The target was a DUF2345 domain-containing protein from Pseudomonas.

Target sequence, possibly a single domain: MGLAIKHQHDLVAILAAGASLELSAKAKHQHDLVALATAAKTGGSHLTLSDISIKPQHDLIAIATAGKGHVTLRD

Starting nanobody, numbered sequentially along the chain: EVQLVESGGGLVQPGGSLTLSCAASGFPVSDLIIAWYRQAPGKKRELVAFISPDGSTRYMDSVKGRFTISRDNAKNSVYLQMNSLRAEDTAVYYCAAINLERSRKSWGQGTLVTVSS

In silico complex, binder last:
Amino acid sequence: MGLAIKHQHDLVAILAAGASLELSAKAKHQHDLVALATAAKTGGSHLTLSDISIKPQHDLIAIATAGKGHVTLRD
Amino acid sequence: EVQLVESGGGLVQPGGSLTLSCAASGFPVSDLIIAWYRQAPGKKRELVAFISPDGSTRYMDSVKGRFTISRDNAKNSVYLQMNSLRAEDTAVYYCAAINLERSRKSWGQGTLVTVSS
Repeated sequence: MGLAIKHQHDLVAILAAGASLELSAKAKHQHDLVALATAAKTGGSHLTLSDISIKPQHDLIAIATAGKGHVTLRD
Repeated sequence: EVQLVESGGGLVQPGGSLTLSCAASGFPVSDLIIAWYRQAPGKKRELVAFISPDGSTRYMDSVKGRFTISRDNAKNSVYLQMNSLRAEDTAVYYCAAINLERSRKSWGQGTLVTVSS
């Protein structure tokens, strides 16, 4: 899983530096999704997450709360 | 609180080179994302390049191969080497420090780069 950790750190840096991304939520841990949302807020960029239909409402709320308007949740 | 000071801006002819410096104090640059942005007259500020704590770098397409970002942890500084400069590179260049753990972004004052014949 070193590749997945490296990929996560790269995605966080892209969002935090102000570049917007569209990503699948599939196969990502909840804490990684929250970190991506936080990075988008920090960078003033936008994160669009797809494949969110299987996630419980409290998880979606946590992602949205971290992103503070910088996240779009798409089924 | 990190403080950032840019320097190295100036007037340069097309095809020329210039090195910008971003000196940080109050926090180690090795723990921050340091990004360069530029803002041309009448345009929005745009990301140019960044370096992450792990040393990885990324560049906007229009500067790839011409600009290089680097970091000197001993001097707590980040540099932007700009080669093969063009008129469209004319802008105020800003460095910013991004602390992911604190969800914080700090800006320098900017340094003007003018590329003109």

All structures and binding outcomes described here were computed, and none was measured.

The first round replaced two binder residues, D to K at position 54 in CDR2 and S to Q at position 103 in CDR3. The variant was a better predicted binder. The starting nanobody could not be placed reliably on the target, but now K54 rested against target H9 and Q103 against target T38, both helical residues. Either replacement could have driven the gain, and both were carried into the reference, the best design so far.

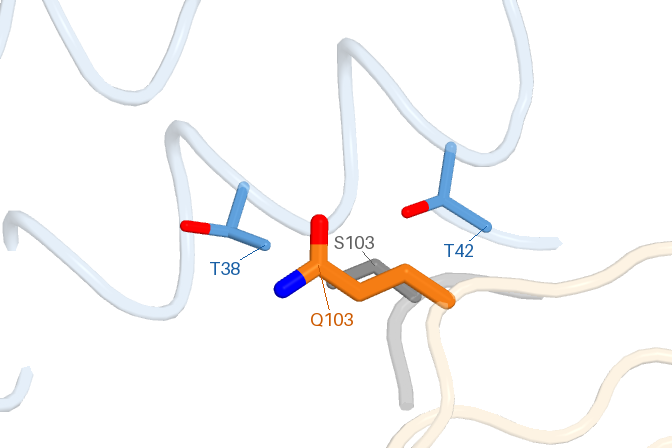
S to Q at position 103, with the old side chain gray, the new one orange, and target T38 and T42 blue. Only one of the repeated predictions is pictured each time, with dashes for its possible hydrogen bonds; the text counts only contacts that most of the models share.

Next came F to L at position 50 and S to Y at position 52, both in CDR2. This pair came out far behind in the prediction. The ring of F50 had covered target A13, I14 and A17, while S52 only grazed A13. The variant had no dependable pose, but a smaller leucine may have left that nonpolar patch poorly covered, or tyrosine may have crowded the helix.

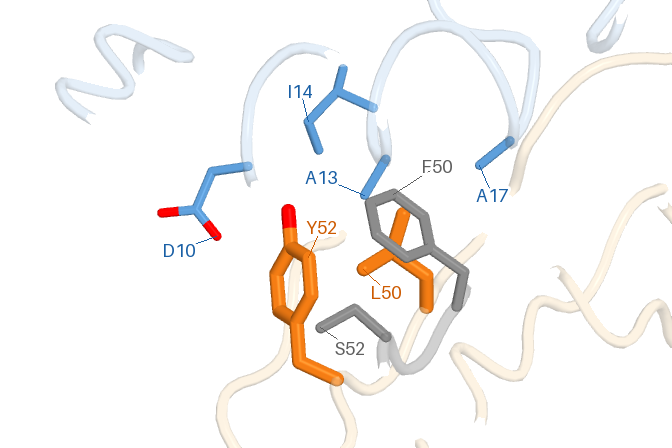
F to L at position 50 and S to Y at position 52, near target D10, A13, I14 and A17.

Combining R to T at position 58 in CDR2 with L to D at position 100 in CDR3 was predicted to impair binding. R58 had lain against target M1, and L100 against target V12 and A16, whereas the variant's placement was uncertain. Burying a carboxylate among nonpolar groups is costly, which made D100 a plausible, though unisolated, cause.

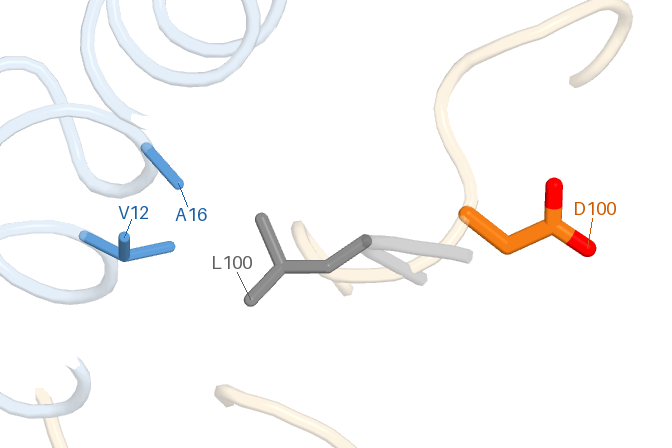
L to D at position 100, overlaid on the earlier pose beside target V12 and A16.

With F to V at position 50 and Q to S at position 103, the nanobody was a poorer predicted binder and had no convincing pose. Both side chains became shorter. Valine probably could not span target A13, I14 and A17 as the ring had, and serine may have fallen short of target T38.

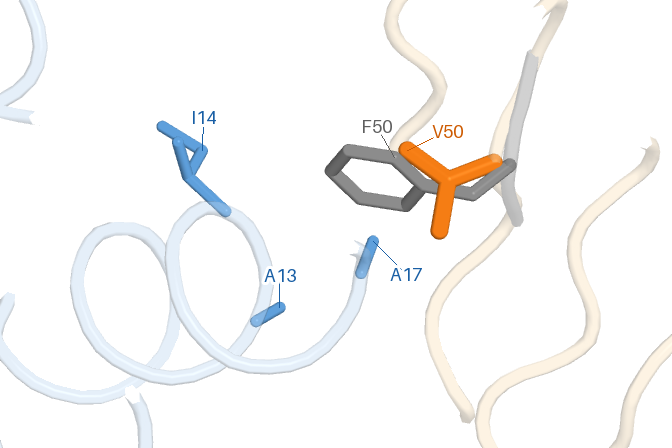
F to V at position 50, overlaid on the earlier pose beside target A13, I14 and A17.

Another round paired F to K at position 50 with K to S at position 105 in CDR3. The result was far inferior by the score, and no reliable complex emerged. K105 had only brushed target A16, T42 and G43, so suspicion fell mainly on position 50, where a charge replaced a ring facing a hydrophobic surface.

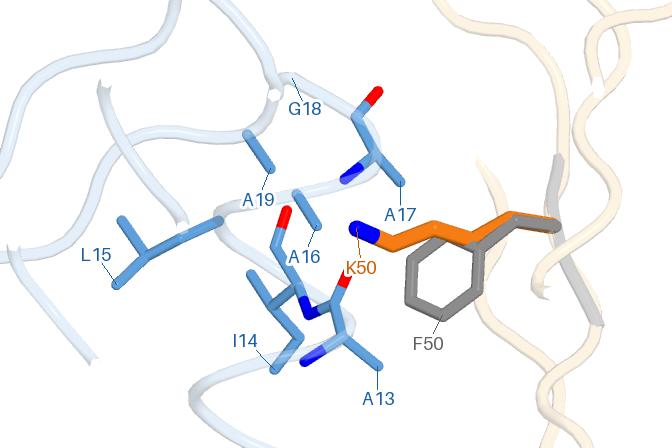
F to K at position 50, overlaid on the earlier pose along target A13 through A19.

After a single CDR3 replacement, I to V at position 98, the modelled interface improved. Valine kept the contact with target A16, and new contacts appeared elsewhere: binder I33 met target A17, binder L100 met target T42, and binder K105 hydrogen bonded to the backbone of target G43. Trimming one carbon perhaps let the surrounding loops settle closer. V98 joined the reference.

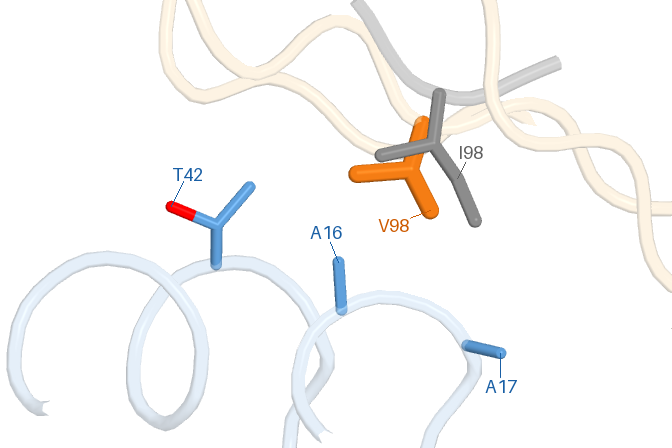
I to V at position 98, with target A16, A17 and T42.

Changing S to L at position 52 gave a poorer predicted binder. Leucine pressed against target A13, which serine had scarcely reached, but binder L47 lost target A17, F50 lost target A13, and K54 lost target H9. The added bulk seemed to prop the surfaces apart, gaining a local contact at its neighbours' expense.

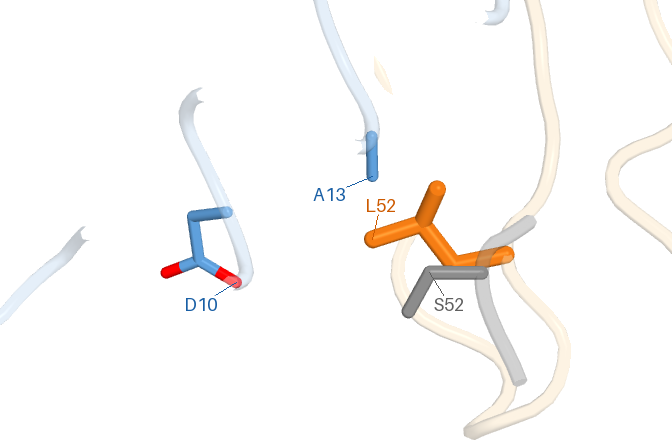
S to L at position 52, with target D10 and A13.

S to T at position 56 in CDR2, together with L to K at position 100, was predicted to impair binding severely. In the reference, S56 hydrogen bonded to target D10 and L100 nestled among target A16, A39 and T42. The variant could not be positioned with confidence. Since threonine retains a hydroxyl, the charge at the largely nonpolar site was the likelier problem.

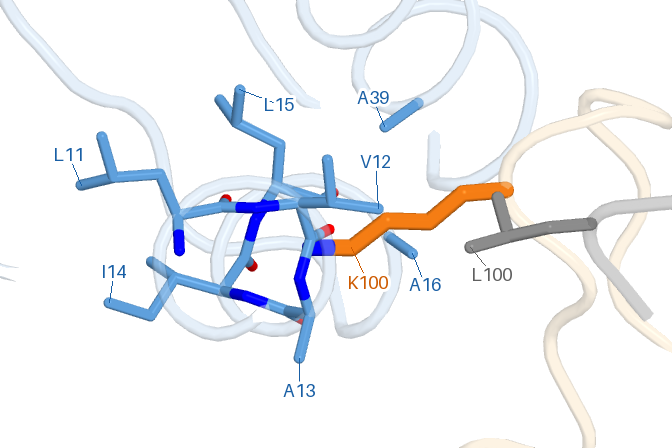
L to K at position 100, overlaid on the earlier pose near target V12, A16 and A39.

The replacement of Q to N at position 103 came out behind in the prediction. Glutamine had leaned on target T38, while the shorter asparagine only skimmed T38 and T42. Binder L100 also lost its packing against target A16, A39 and T42, suggesting that glutamine's reach helped seat this part of CDR3.

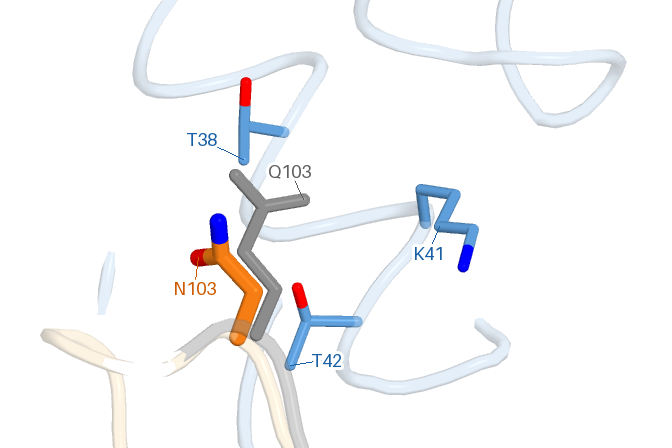
Q to N at position 103, with target T38, K41 and T42.

A to F at position 35 in CDR1 was tried alongside S to D at position 56. The modelled interface deteriorated sharply, leaving no trustworthy pose. A35 had sat just within reach of target A17, possibly with no room for a ring. Aspartate at 56 would also have put a negative charge next to target D10, serine's hydrogen bond partner. Either could have explained the loss.

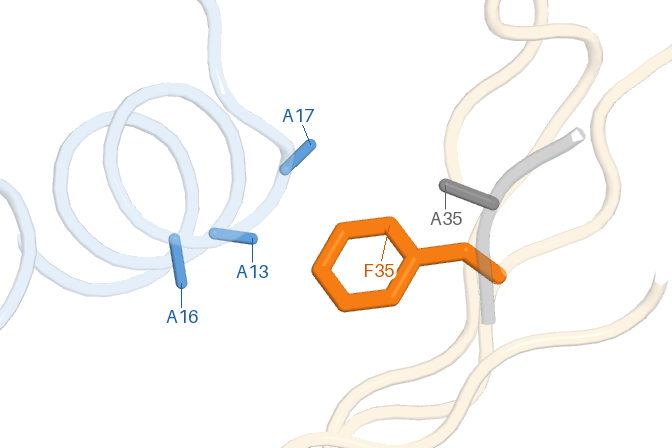
A to F at position 35, with target A13, A16 and A17.

The following round made the replacements R to D at position 58 and V to T at position 98. This variant came out ahead in the prediction. R58 had touched target M1 and I14 but lay near the likewise positive target K6, whereas D58 made no lasting contact. T98, similar in shape to valine, still packed against target A16 while adding a hydrogen bond to its backbone and a contact with target T42. Binder I33 also reached A16. Relief of repulsion, the new bond or both may have helped, and both replacements entered the reference.

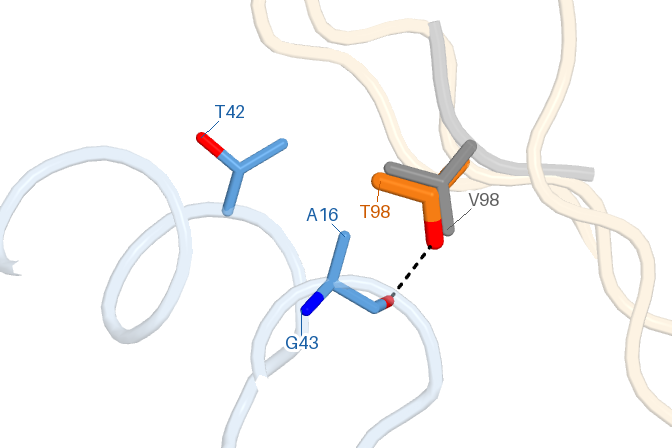
V to T at position 98, with target A16, T42 and G43.

K to D at position 54 plus D to L at position 58 produced a much poorer predicted binder. L58 found target I14, but D54 kept only a faint touch on target H9. Binder I33 lost target A16, and binder L47 lost target A17. The new hydrophobic contact apparently did not make up for looser packing along the helix.

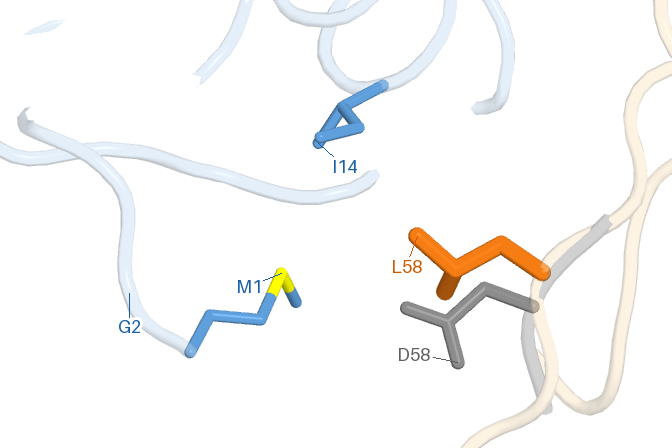
D to L at position 58, with target M1, G2 and I14.

With K to T at position 54 alone, predicted binding stayed about level, and the reference kept K54. Threonine hardly reached target H9, so lysine's packing against that ring appeared to be dispensable.

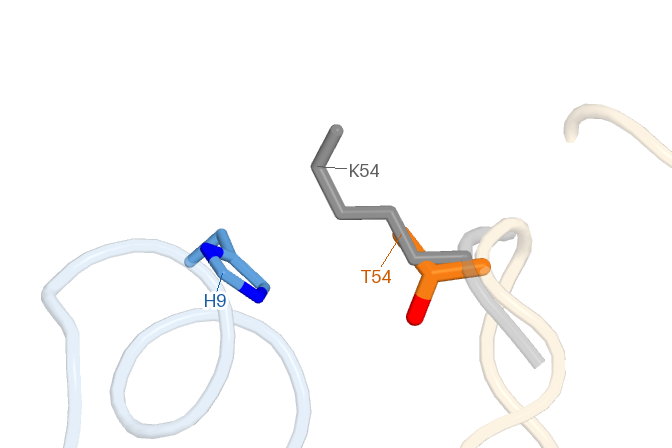
K to T at position 54, with target H9.

S to T at position 56, now by itself, made no appreciable difference to the prediction. Either hydroxyl could hydrogen bond to target D10, and S56 was retained. This tolerance pointed to K100 as the main liability in the earlier pairing, although the reference had changed since then.

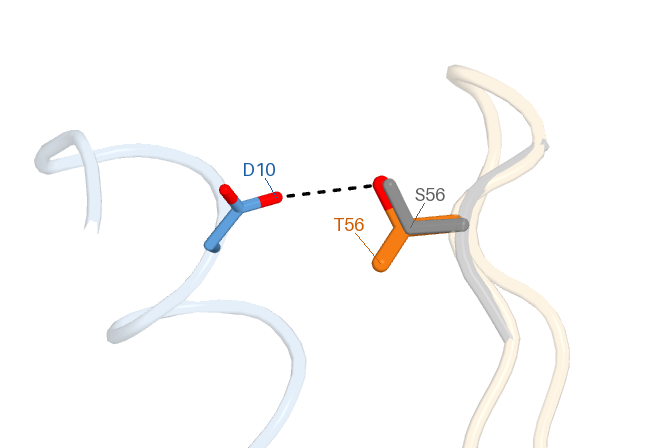
S to T at position 56, with target D10.

Tested on its own, K to D at position 54 was inferior by the score. Packing on target H9 gave way to a carboxylate close to target D10, and binder I33 lost target A13. Because neutral threonine had been tolerated, repulsion explained this better than the absence of lysine did. The drop was smaller than when L58 accompanied it, implying that the leucine had carried its own cost.

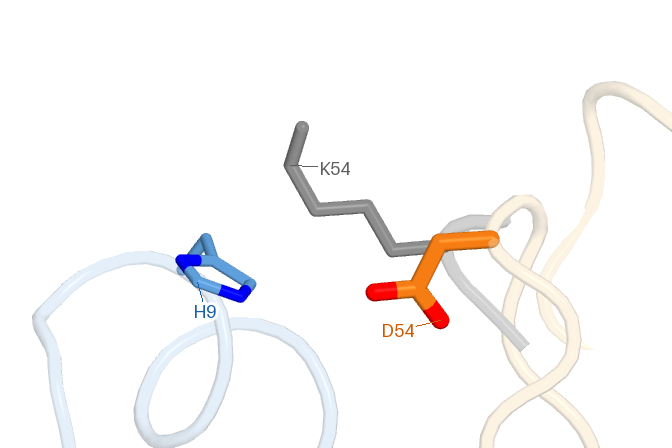
K to D at position 54, with target H9.

Two CDR2 replacements, S to I at position 56 and Y to P at position 59, were together predicted to impair binding. Isoleucine has no hydroxyl, and the hydrogen bond to target D10 disappeared. Neither residue at 59 engaged the target steadily, though proline could have distorted the binder's own backbone.

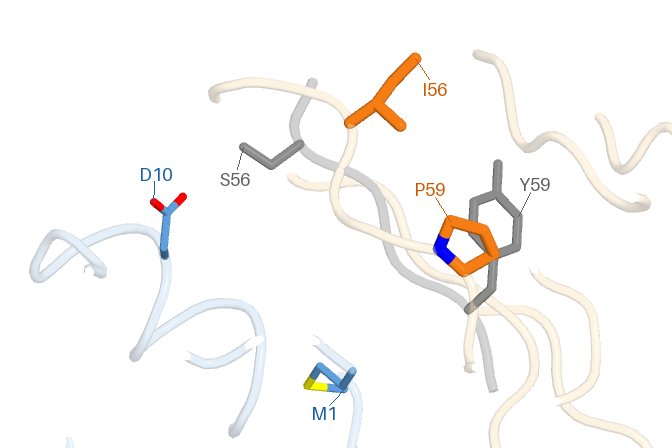
S to I at position 56 and Y to P at position 59, with target M1 and D10.

A variant carrying I to M at position 33 in CDR1 and R to H at position 104 in CDR3 fell far behind in the prediction. Its pose was unresolved. I33 had fitted against target A13, A16 and A17, while R104 made only glancing contact with target T42. Long, flexible methionine may have suited the flat alanine surface less well than branched isoleucine, but an effect of H104 could not be excluded.

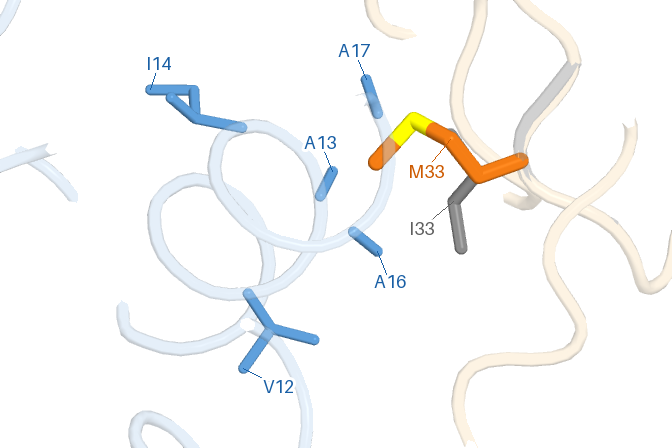
I to M at position 33, overlaid on the earlier pose near target A13, A16 and A17.

D to Y at position 58 with Q to E at position 103 made a far poorer predicted binder. E103 exchanged packing on target T38 for a salt bridge with target K41, Y58 found no stable partner, and binder L47 lost target A19. These contacts did not readily explain so large a drop, although an exposed salt bridge often yields little once its partners have shed water.

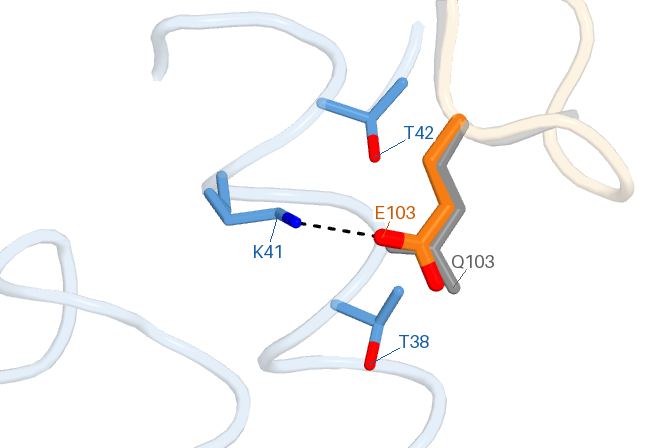
Q to E at position 103, with target T38, K41 and T42.

When D to N at position 58 was combined with T to V at position 98, the modelled interface deteriorated greatly. Neither residue at 58 held on to the target. Valine still touched target A16 but gave up the backbone hydrogen bond and the contact with target T42, and binder I33 slipped off A16. This was consistent with a useful hydroxyl at 98, though removing the charge at 58 may also have mattered.

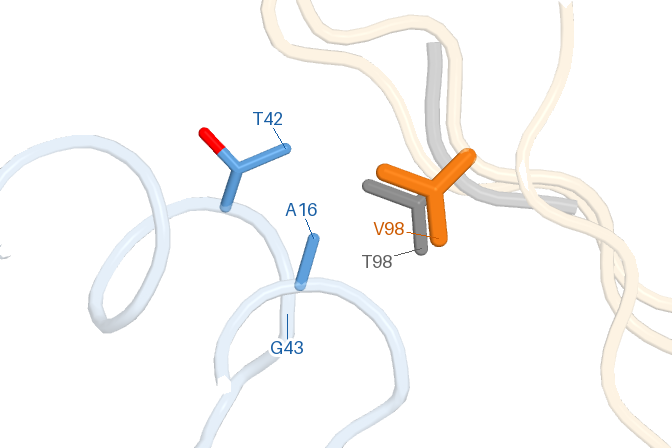
T to V at position 98, with target A16, T42 and G43.

The best design overall was the reference from the eleventh round: EVQLVESGGGLVQPGGSLTLSCAASGFPVSDLIIAWYRQAPGKKRELVAFISPKGSTDYMDSVKGRFTISRDNAKNSVYLQMNSLRAEDTAVYYCAATNLERQRKSWGQGTLVTVSS

It differed from the start by D to K at position 54, R to D at position 58, I to T at position 98 and S to Q at position 103. It was a far better predicted binder than the starting nanobody, with an interface modelled at moderate confidence.

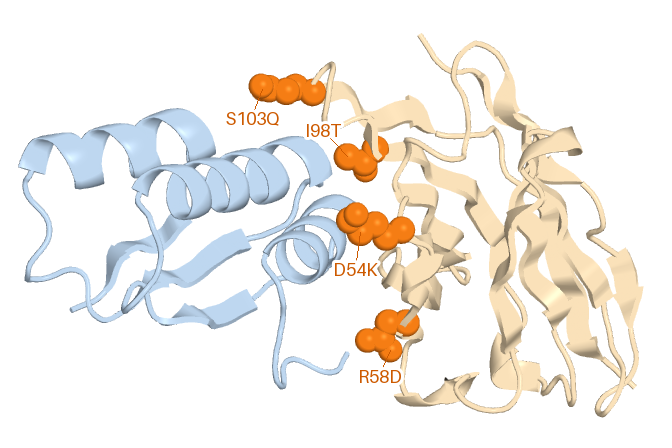
The final complex, with the target pale blue, the binder pale orange, and side chains that differ from the start as orange spheres.

Against this target, the predictions favored close nonpolar cover of its alanine-rich helical surface. Branched I33 and aromatic F50 of the binder together covered target A13, I14, A16 and A17, while hydrophobic L100 bridged target A16, A39 and T42. The framework contributed L47 against target A17 and A19, and a hydrogen bond from Y37 to the backbone of A17, though neither framework position was varied.

Around that core, the predictions favored polar binder residues of suitable reach: threonine at 98 and lysine at 105 for the backbone of target A16 and G43 respectively, serine or threonine at 56 for target D10, and glutamine at 103 for target T38. Position 54 accepted lysine or threonine. Aspartate at 58 belonged to the best design, but it made no steady contact and was never tested alone.

The predictions disfavored aspartate near target D10, extra bulk at binder position 52 and a shorter side chain at 103. On the weaker evidence of paired replacements, they also argued against charge at 50 or 100, losing the ring at 50 or the hydroxyl at 56, methionine at 33 and a large residue at 35. A new contact was a poor trade when it came with the loss of existing packing.